# Fitting a minibinder to an ABM domain-containing protein

This site on an ABM domain-containing protein poses a mixed chemical problem: a helix displays leucines among charged side chains, and a neighboring strand offers backbone groups for hydrogen bonding. Here a helical minibinder of 76 residues faces both.

Target: MKNLKTDKIITLAELTIHPEFVEEVLPLANDTRKHILLEEGCESFSLLRKTDNPNVLVIFATYTSKQTYEWHLEQEYVKQFFAFLEGKLTEKPRMSYLGEL

Starting binder: QEISPEDEELINFILAFWEALRTGSQAELQAKARKFRELKRKYSPETFRRVIEEIRRRAGESPSELEEFLEEIRRR

Folding the sequences together gives this model.
């Protein structure tokens, strides 16, 4: 009973992209989402952008466990996405890990 | 190979998921992805291979994007 909700990994990533690069990042982000949505361990994956600053992409996702989250991080499509971002962000990705209330 | 009613339902789902990936809302994508995971647990890899081959046969000359999706579905 102790881990009904607590084994999941809930992530919030904010990617602040230089305005000159944001439009070329969007297609790759969409394509990467297609792969992530097929992951057995990915319960949800939302690709969003801030309405008050559309250069900020927001990724809100839930993985079934630490193991499935770590597996996700090792996928080539994830690595390629973050490699593509090199030199295109105004700051490092802001990562937050969340708990359900 | 003969396509059962269950195979046909899976074919229809796969094509609907493909369409949602192109044009669907975030909510629709989440619902399709959840159902896809349920179907992967329900059906064997052989069933997925059979229905994917039937989709390829019906499509004839399919777009490369659809073929990439079908191959990834097969692998997962």
């Amino acid at each position: 009973m102790k881990n009904l909700k607590t084994d999941k990994i809930i992530t919030l990533a904010e990617l602040t992209i230089h305005p000159e690069f944001v439009e070329e990042v969007l297609p790759l982000a969409n394509d990467t989402r297609k792969h992530i949505l097929l992951e057995e361990g990915c319960e949800s994956f939302s690709l969003l952008r801030k309405t008050d600053n559309p250069n900020v992409l927001v990724i809100f996702a839930t993985y079934t466990s630490k193991q499935t989250y770590e597996w996700h991080l090792e996928q080539e499509y994830v690595k390629q996405f973050f490699a593509f971002l090199e030199g295109k962000l105004t700051e490092k990705p802001r990562m937050s890990y969340l708990g359900e209330l | 190979q003969e396509i059962s009613p269950e195979d046909e339902e899976l074919i229809n789902f796969i094509l609907a998921f493909w369409e949602a990936l192109r044009t669907g809302s975030q909510a629709e994508l989440q619902a399709k992805a959840r159902k896809f995971r349920e179907l992967k647990r329900k059906y064997s890899p052989e069933t997925f291979r059979r229905v994917i081959e039937e989709i390829r046969r019906r499509a004839g000359e399919s777009p490369s994007e659809l073929e990439e999706f079908l191959e990834e579905i097969r692998r997962r």

All structures and outcomes come from computation, not laboratory measurement. Each candidate is made from, and compared with, the best design so far, called the working design. Residues belong to the binder unless marked as the target's.

## Q26→G + R76→Q

Q26 hydrogen-bonds to target R33 and the strand backbone, and terminal R76 to target Y77 and the helix backbone. What happens when both are shortened?

Result: Predicted binding is weaker. G26 has no steady contact and Q76 only rests against target L38, so lost hydrogen bonds at either position may be responsible.

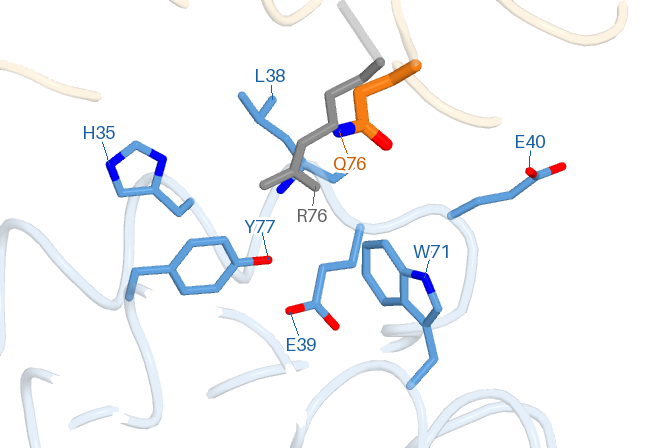
R76→Q near target H35, L38 and Y77, with the old side chain gray, the new one orange and target residues blue. Dashes in these pictures mark polar contacts in a single prediction; only those that persist from model to model count as bonds in the text.

## F17→L + E72→S

F17 in helix 1 and E72 in helix 4 both touch target L38, and E72 hydrogen-bonds to target H35. How do smaller replacements fare?

Result: The pair is predicted to impair binding greatly. L17 only grazes target L38, S72 has no steady partner, and R37 and R76 lose backbone bonds, suggesting that the wider interface loosens.

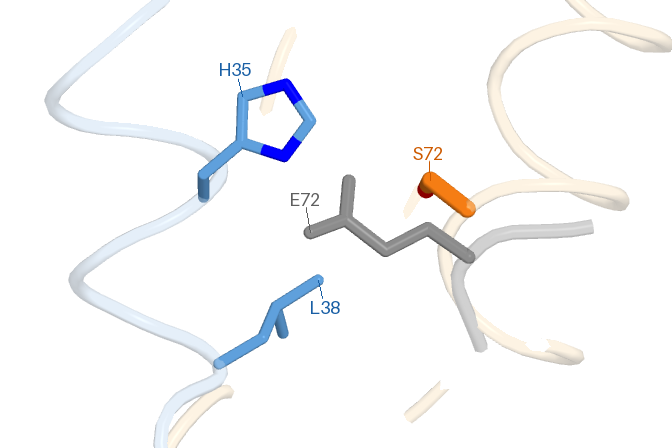
E72→S beside target H35 and L38.

## A33→F + R37→Y

In helix 2, A33 sits against target L37, while R37 bonds to the backbone of target C42 and E43. What do aromatic rings do here?

Result: Predicted binding is far weaker, with no reliable placement of the binder. Crowding at position 33 or loss of arginine's hydrogen bonds could explain it.

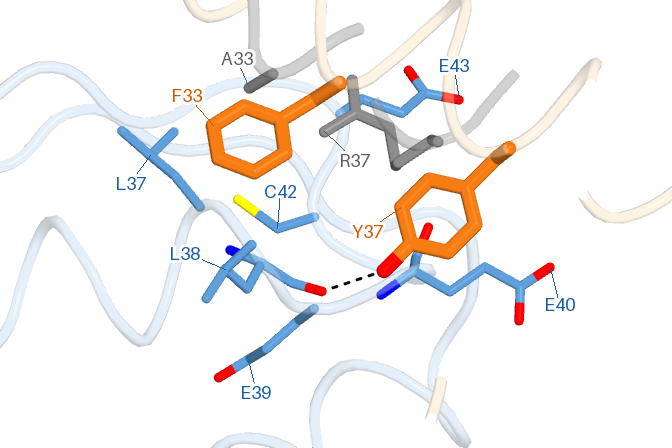
A33→F + R37→Y near target L37, C42 and E43.

## Q26→W + R76→L

Q26 and R76 hydrogen-bond to the target's strand and helix, respectively. What if both become hydrophobic?

Result: Predicted binding is much weaker, and the complex's arrangement is uncertain. Neither replacement is likely to reproduce the original polar contacts.

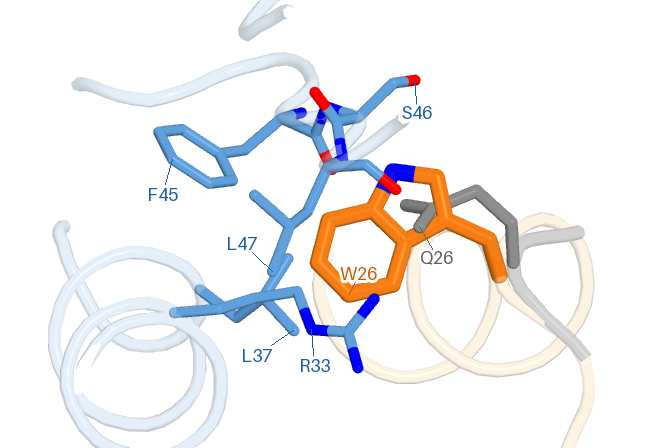
Q26→W, laid onto the earlier design's pose, near target R33, F45 and L47.

## F17→Y

F17 lies against target L38. What does adding a hydroxyl to its ring do?

Result: This edit alone is predicted to impair binding severely. No dependable pose emerges, but the hydroxyl may lack room or a polar partner beside the leucine.

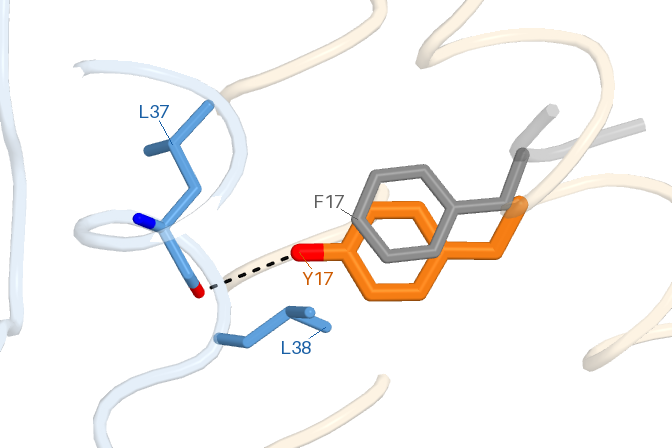
F17→Y beside target L37 and L38.

## A59→L

A59 in helix 3 has no steady target contact. Does a larger side chain matter?

Result: Predicted binding is essentially unchanged. L59 also finds no partner, probably because it lies away from the interface. The working design keeps alanine.

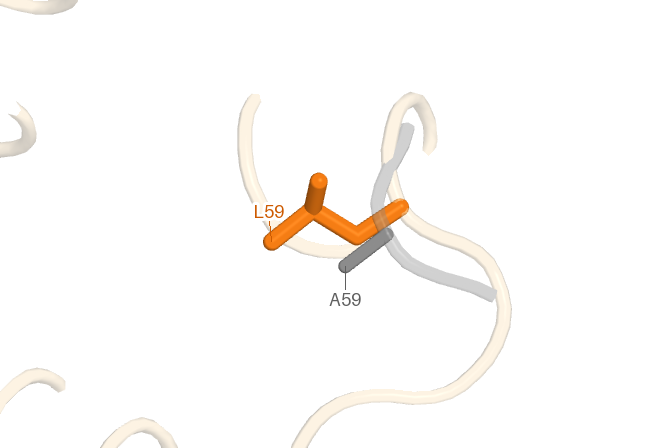
A59→L, with no target residue close enough to draw.

## R76→F

R76 hydrogen-bonds to target Y77 and the backbone of target H35 and L38. How does phenylalanine compare?

Result: The edit is predicted to impair binding. F76 touches target L38 and W71, which apparently cannot repay the lost hydrogen bonds. Q26 also loses its bond to target L47.

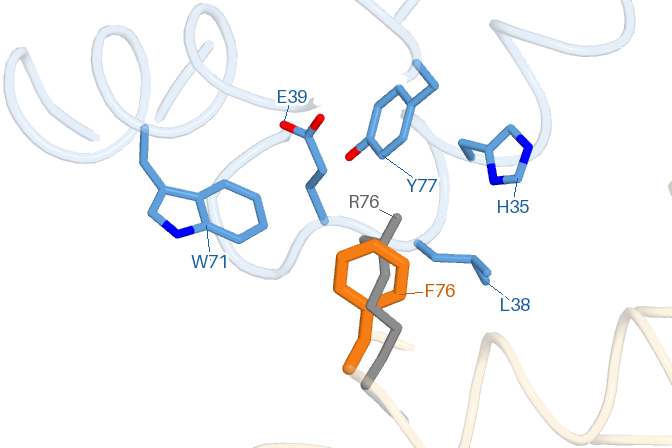
R76→F near target L38, W71 and Y77.

## E72→W

E72 bonds to target H35 and leans on target L38. What follows from placing tryptophan there?

Result: Predicted binding is far weaker, and the binder cannot be positioned with confidence. The bulky ring may crowd the histidine while removing its hydrogen-bond partner.

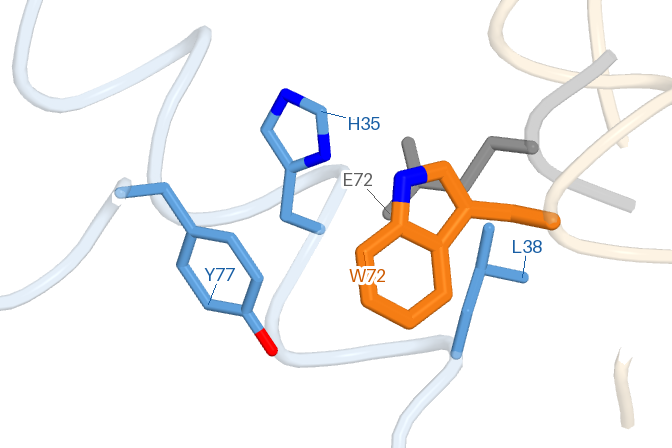
E72→W near target H35, L38 and Y77.

## Q30→E + F36→I + R41→K

Along helix 2, Q30 bonds to the backbone of target F45, F36 touches target L38, and R41 has no steady contact. What is the effect of replacing all three with related residues?

Result: Together they are predicted to impair binding sharply, leaving no trustworthy pose. Losing glutamine's hydrogen-bond donor or phenylalanine's broad face could matter, but the effects cannot be separated.

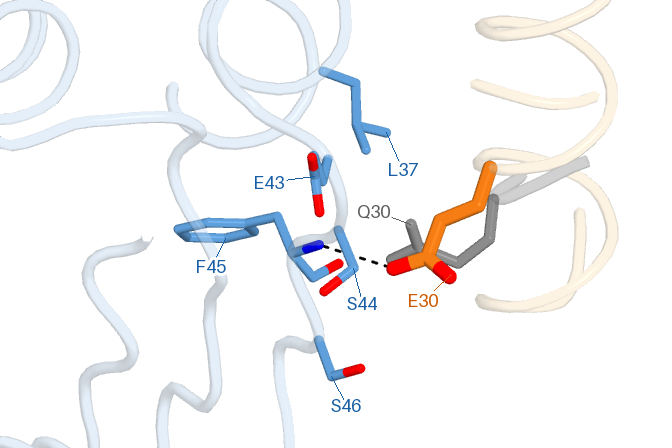
Q30→E near target S44, F45 and S46.

## Q26→E + F36→L + R76→Q

Q26 bonds to target R33, F36 covers target L38, and R76 bonds to target H35, L38 and Y77. How do an acid and two smaller residues fare?

Result: Predicted binding is weaker. E26 forms a salt bridge with target R33, but L36 scarcely reaches target L38 and Q76 loses arginine's hydrogen bonds. Those losses may outweigh the new charge pair.

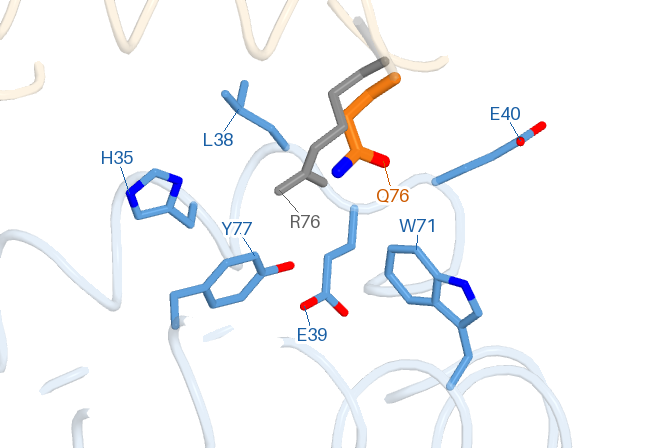
R76→Q near target H35, L38 and Y77.

## R22→E

R22 in helix 1 makes no lasting target contact. What does reversing its charge do?

Result: Predicted binding is stronger, and E22 enters the working design. It forms a salt bridge with target K34, so the likely gain is attraction to a lysine that arginine would repel.

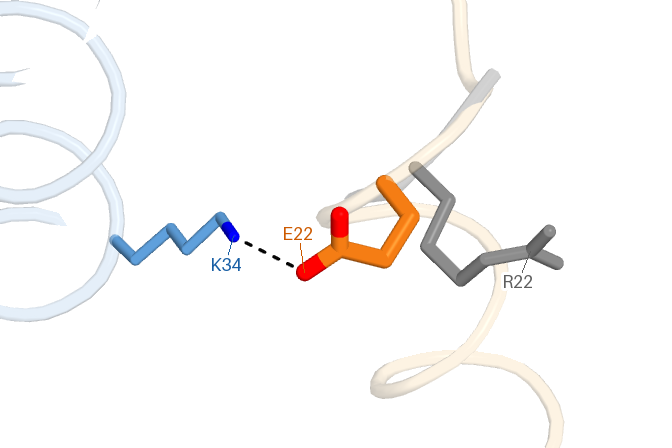
R22→E beside target K34.

## Q30→N + R75→S

In the working design, Q30 bonds to the backbone of target E43 and F45, while R75 in helix 4 has no steady partner. What if both are shortened?

Result: The pair is predicted to improve binding, and both edits are kept. Binder N30 retains the bond to target F45 and trades target E43 for S46, while L29 gains contact with target R33. The shorter amide may suit the strand better, although S75, still without a partner, could contribute indirectly.

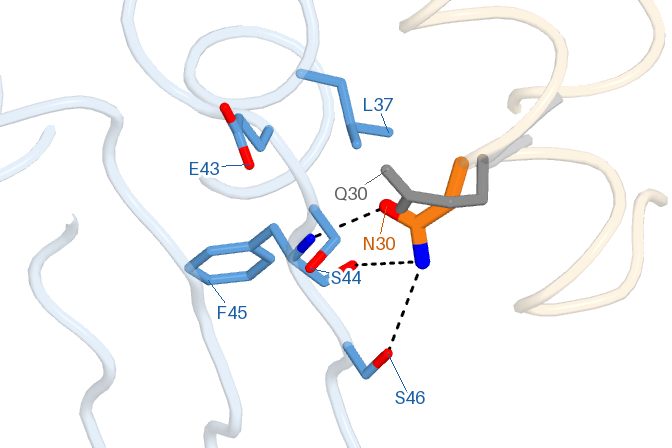
Q30→N near target E43, F45 and S46.

## N30→F + R37→M

Binder N30 hydrogen-bonds to target F45 and S46, and R37 to target C42 and E43. How do nonpolar side chains compare?

Result: Predicted binding is much weaker. F30 touches target C42 through S44, and M37 target L38 through E40. Although R34 picks up a bond to target C42, this packing seems a poor substitute for the original hydrogen bonds.

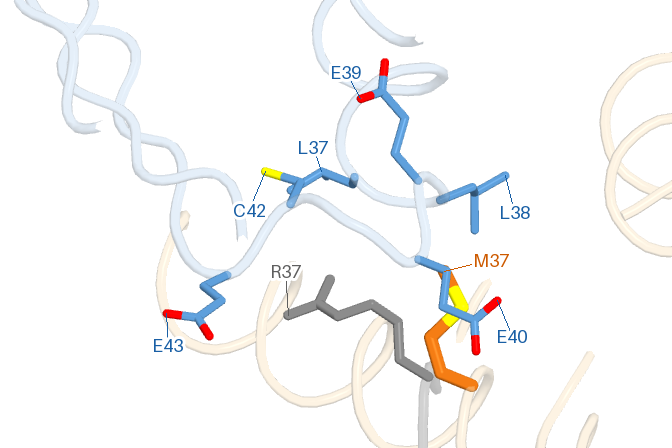
R37→M near target L38, E40, C42 and E43.

## E22→D

E22 pairs with target K34. What changes with a shorter acid?

Result: Predicted binding is about the same, and E22 stays. D22 lacks a steady salt bridge, so the contacts do not explain the tie. Perhaps replacing positive charge with negative matters more here than direct pairing.

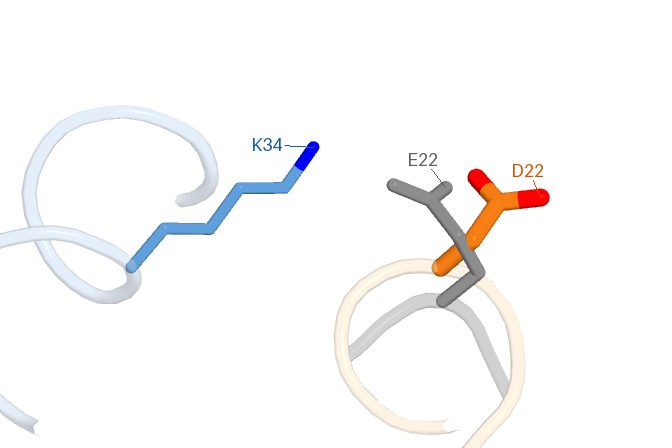
E22→D beside target K34.

## F17→Y + R37→F + E72→I

F17 touches target L38, R37 bonds to target C42 and E43, and E72 bonds to target H35. What happens when the first gains a hydroxyl and the others turn hydrophobic?

Result: The combination is predicted to impair binding heavily, with no convincing pose. F17→Y does this alone in the starting binder, and removing hydrogen-bonding groups may add to the harm.

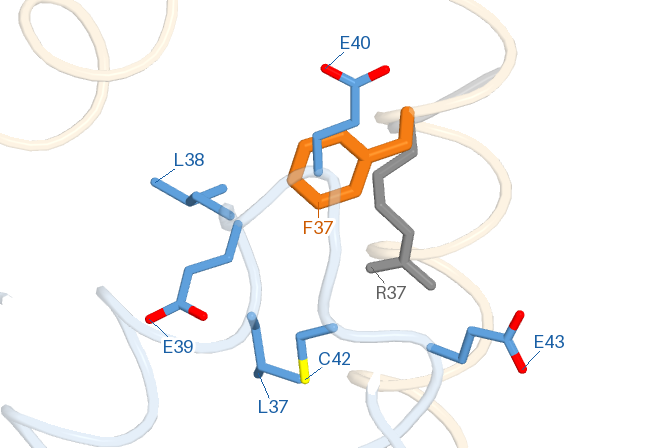
R37→F, laid onto the earlier design's pose, near target E40, C42 and E43.

## Q26→E + L29→I + E72→D

Q26 now touches target S46 and bonds to the backbone of target L47. L29 in helix 2 meets target R33 and L37, and E72 bonds to target H35. How do close chemical relatives fare?

Result: Predicted binding is stronger, and all three join the working design. E26 keeps the backbone bond and adds a salt bridge to target R33, I29 touches only that arginine, and D72 preserves glutamate's contacts. W18 also meets target K34, and the backbone of L21 bonds to target N30. The salt bridge plausibly helps, now with F36 and R76 intact, but no edit is isolated.

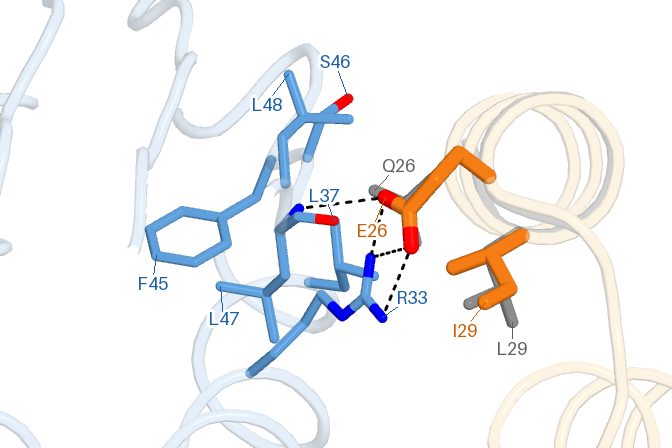
Q26→E + L29→I near target R33, L37, S46 and L47.

## L21→R + D72→T

L21 in helix 1 lies against target K34 and bonds through its backbone to target N30, while D72 bonds to target H35. What do arginine and threonine bring?

Result: Predicted binding is far weaker. Both hydrogen bonds disappear, as does W18's contact with target K34, though E26 and R37 gain contacts. R21 still touches that lysine and may repel it, while T72 touches only target L38. Either edit could be responsible.

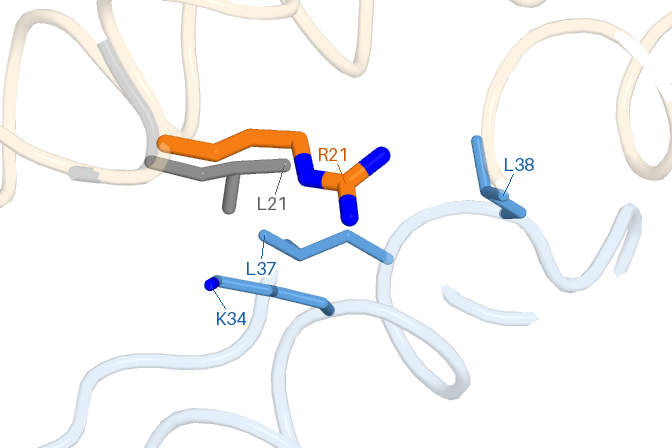
L21→R near target K34, L37 and L38.

## What does this target want from a binder?

The best design carries R22→E + Q26→E + L29→I + Q30→N + E72→D + R75→S. Its predicted binding is far stronger than the starting binder's, and its interface is modelled with confidence.

Final binder: QEISPEDEELINFILAFWEALETGSEAEINAKARKFRELKRKYSPETFRRVIEEIRRRAGESPSELEEFLEDIRSR

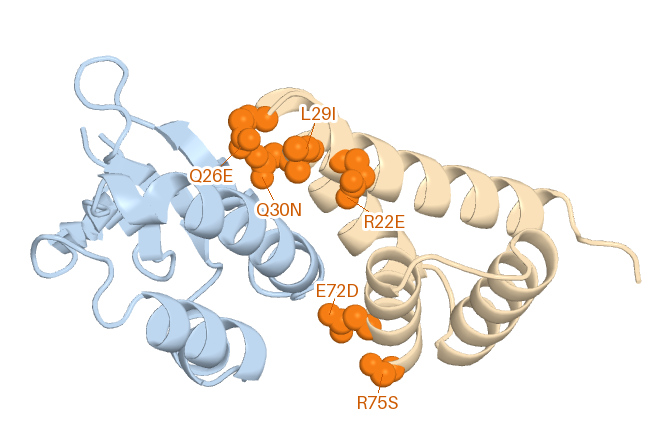
The final complex, with the target pale blue, the binder pale orange and side chains that differ from the start as orange spheres.

The predictions favor a hydrophobic center, with F17, F36, F69 and I73 around target L38 and small A33 against target L37. F17 is not a steady contact in the final model, but its earlier sensitivity argues for keeping it. Near target R33 and K34, they favor acids at positions 26 and 22, with W18 and L21 lying along the lysine.

Around that center, the preferred side chains make hydrogen bonds: a short amide at 30 for the target's strand, arginine at 37 for the backbone of target C42 and E43, an acid at 72 for target H35, and arginine at 76 for target Y77 and the helix backbone.

The predictions discourage making these polar residues hydrophobic, adding a hydroxyl at 17, shrinking the rings around target L38, or placing positive charge beside target K34. Preferences drawn from combined edits are less certain than those tested singly at 17, 22, 72 and 76.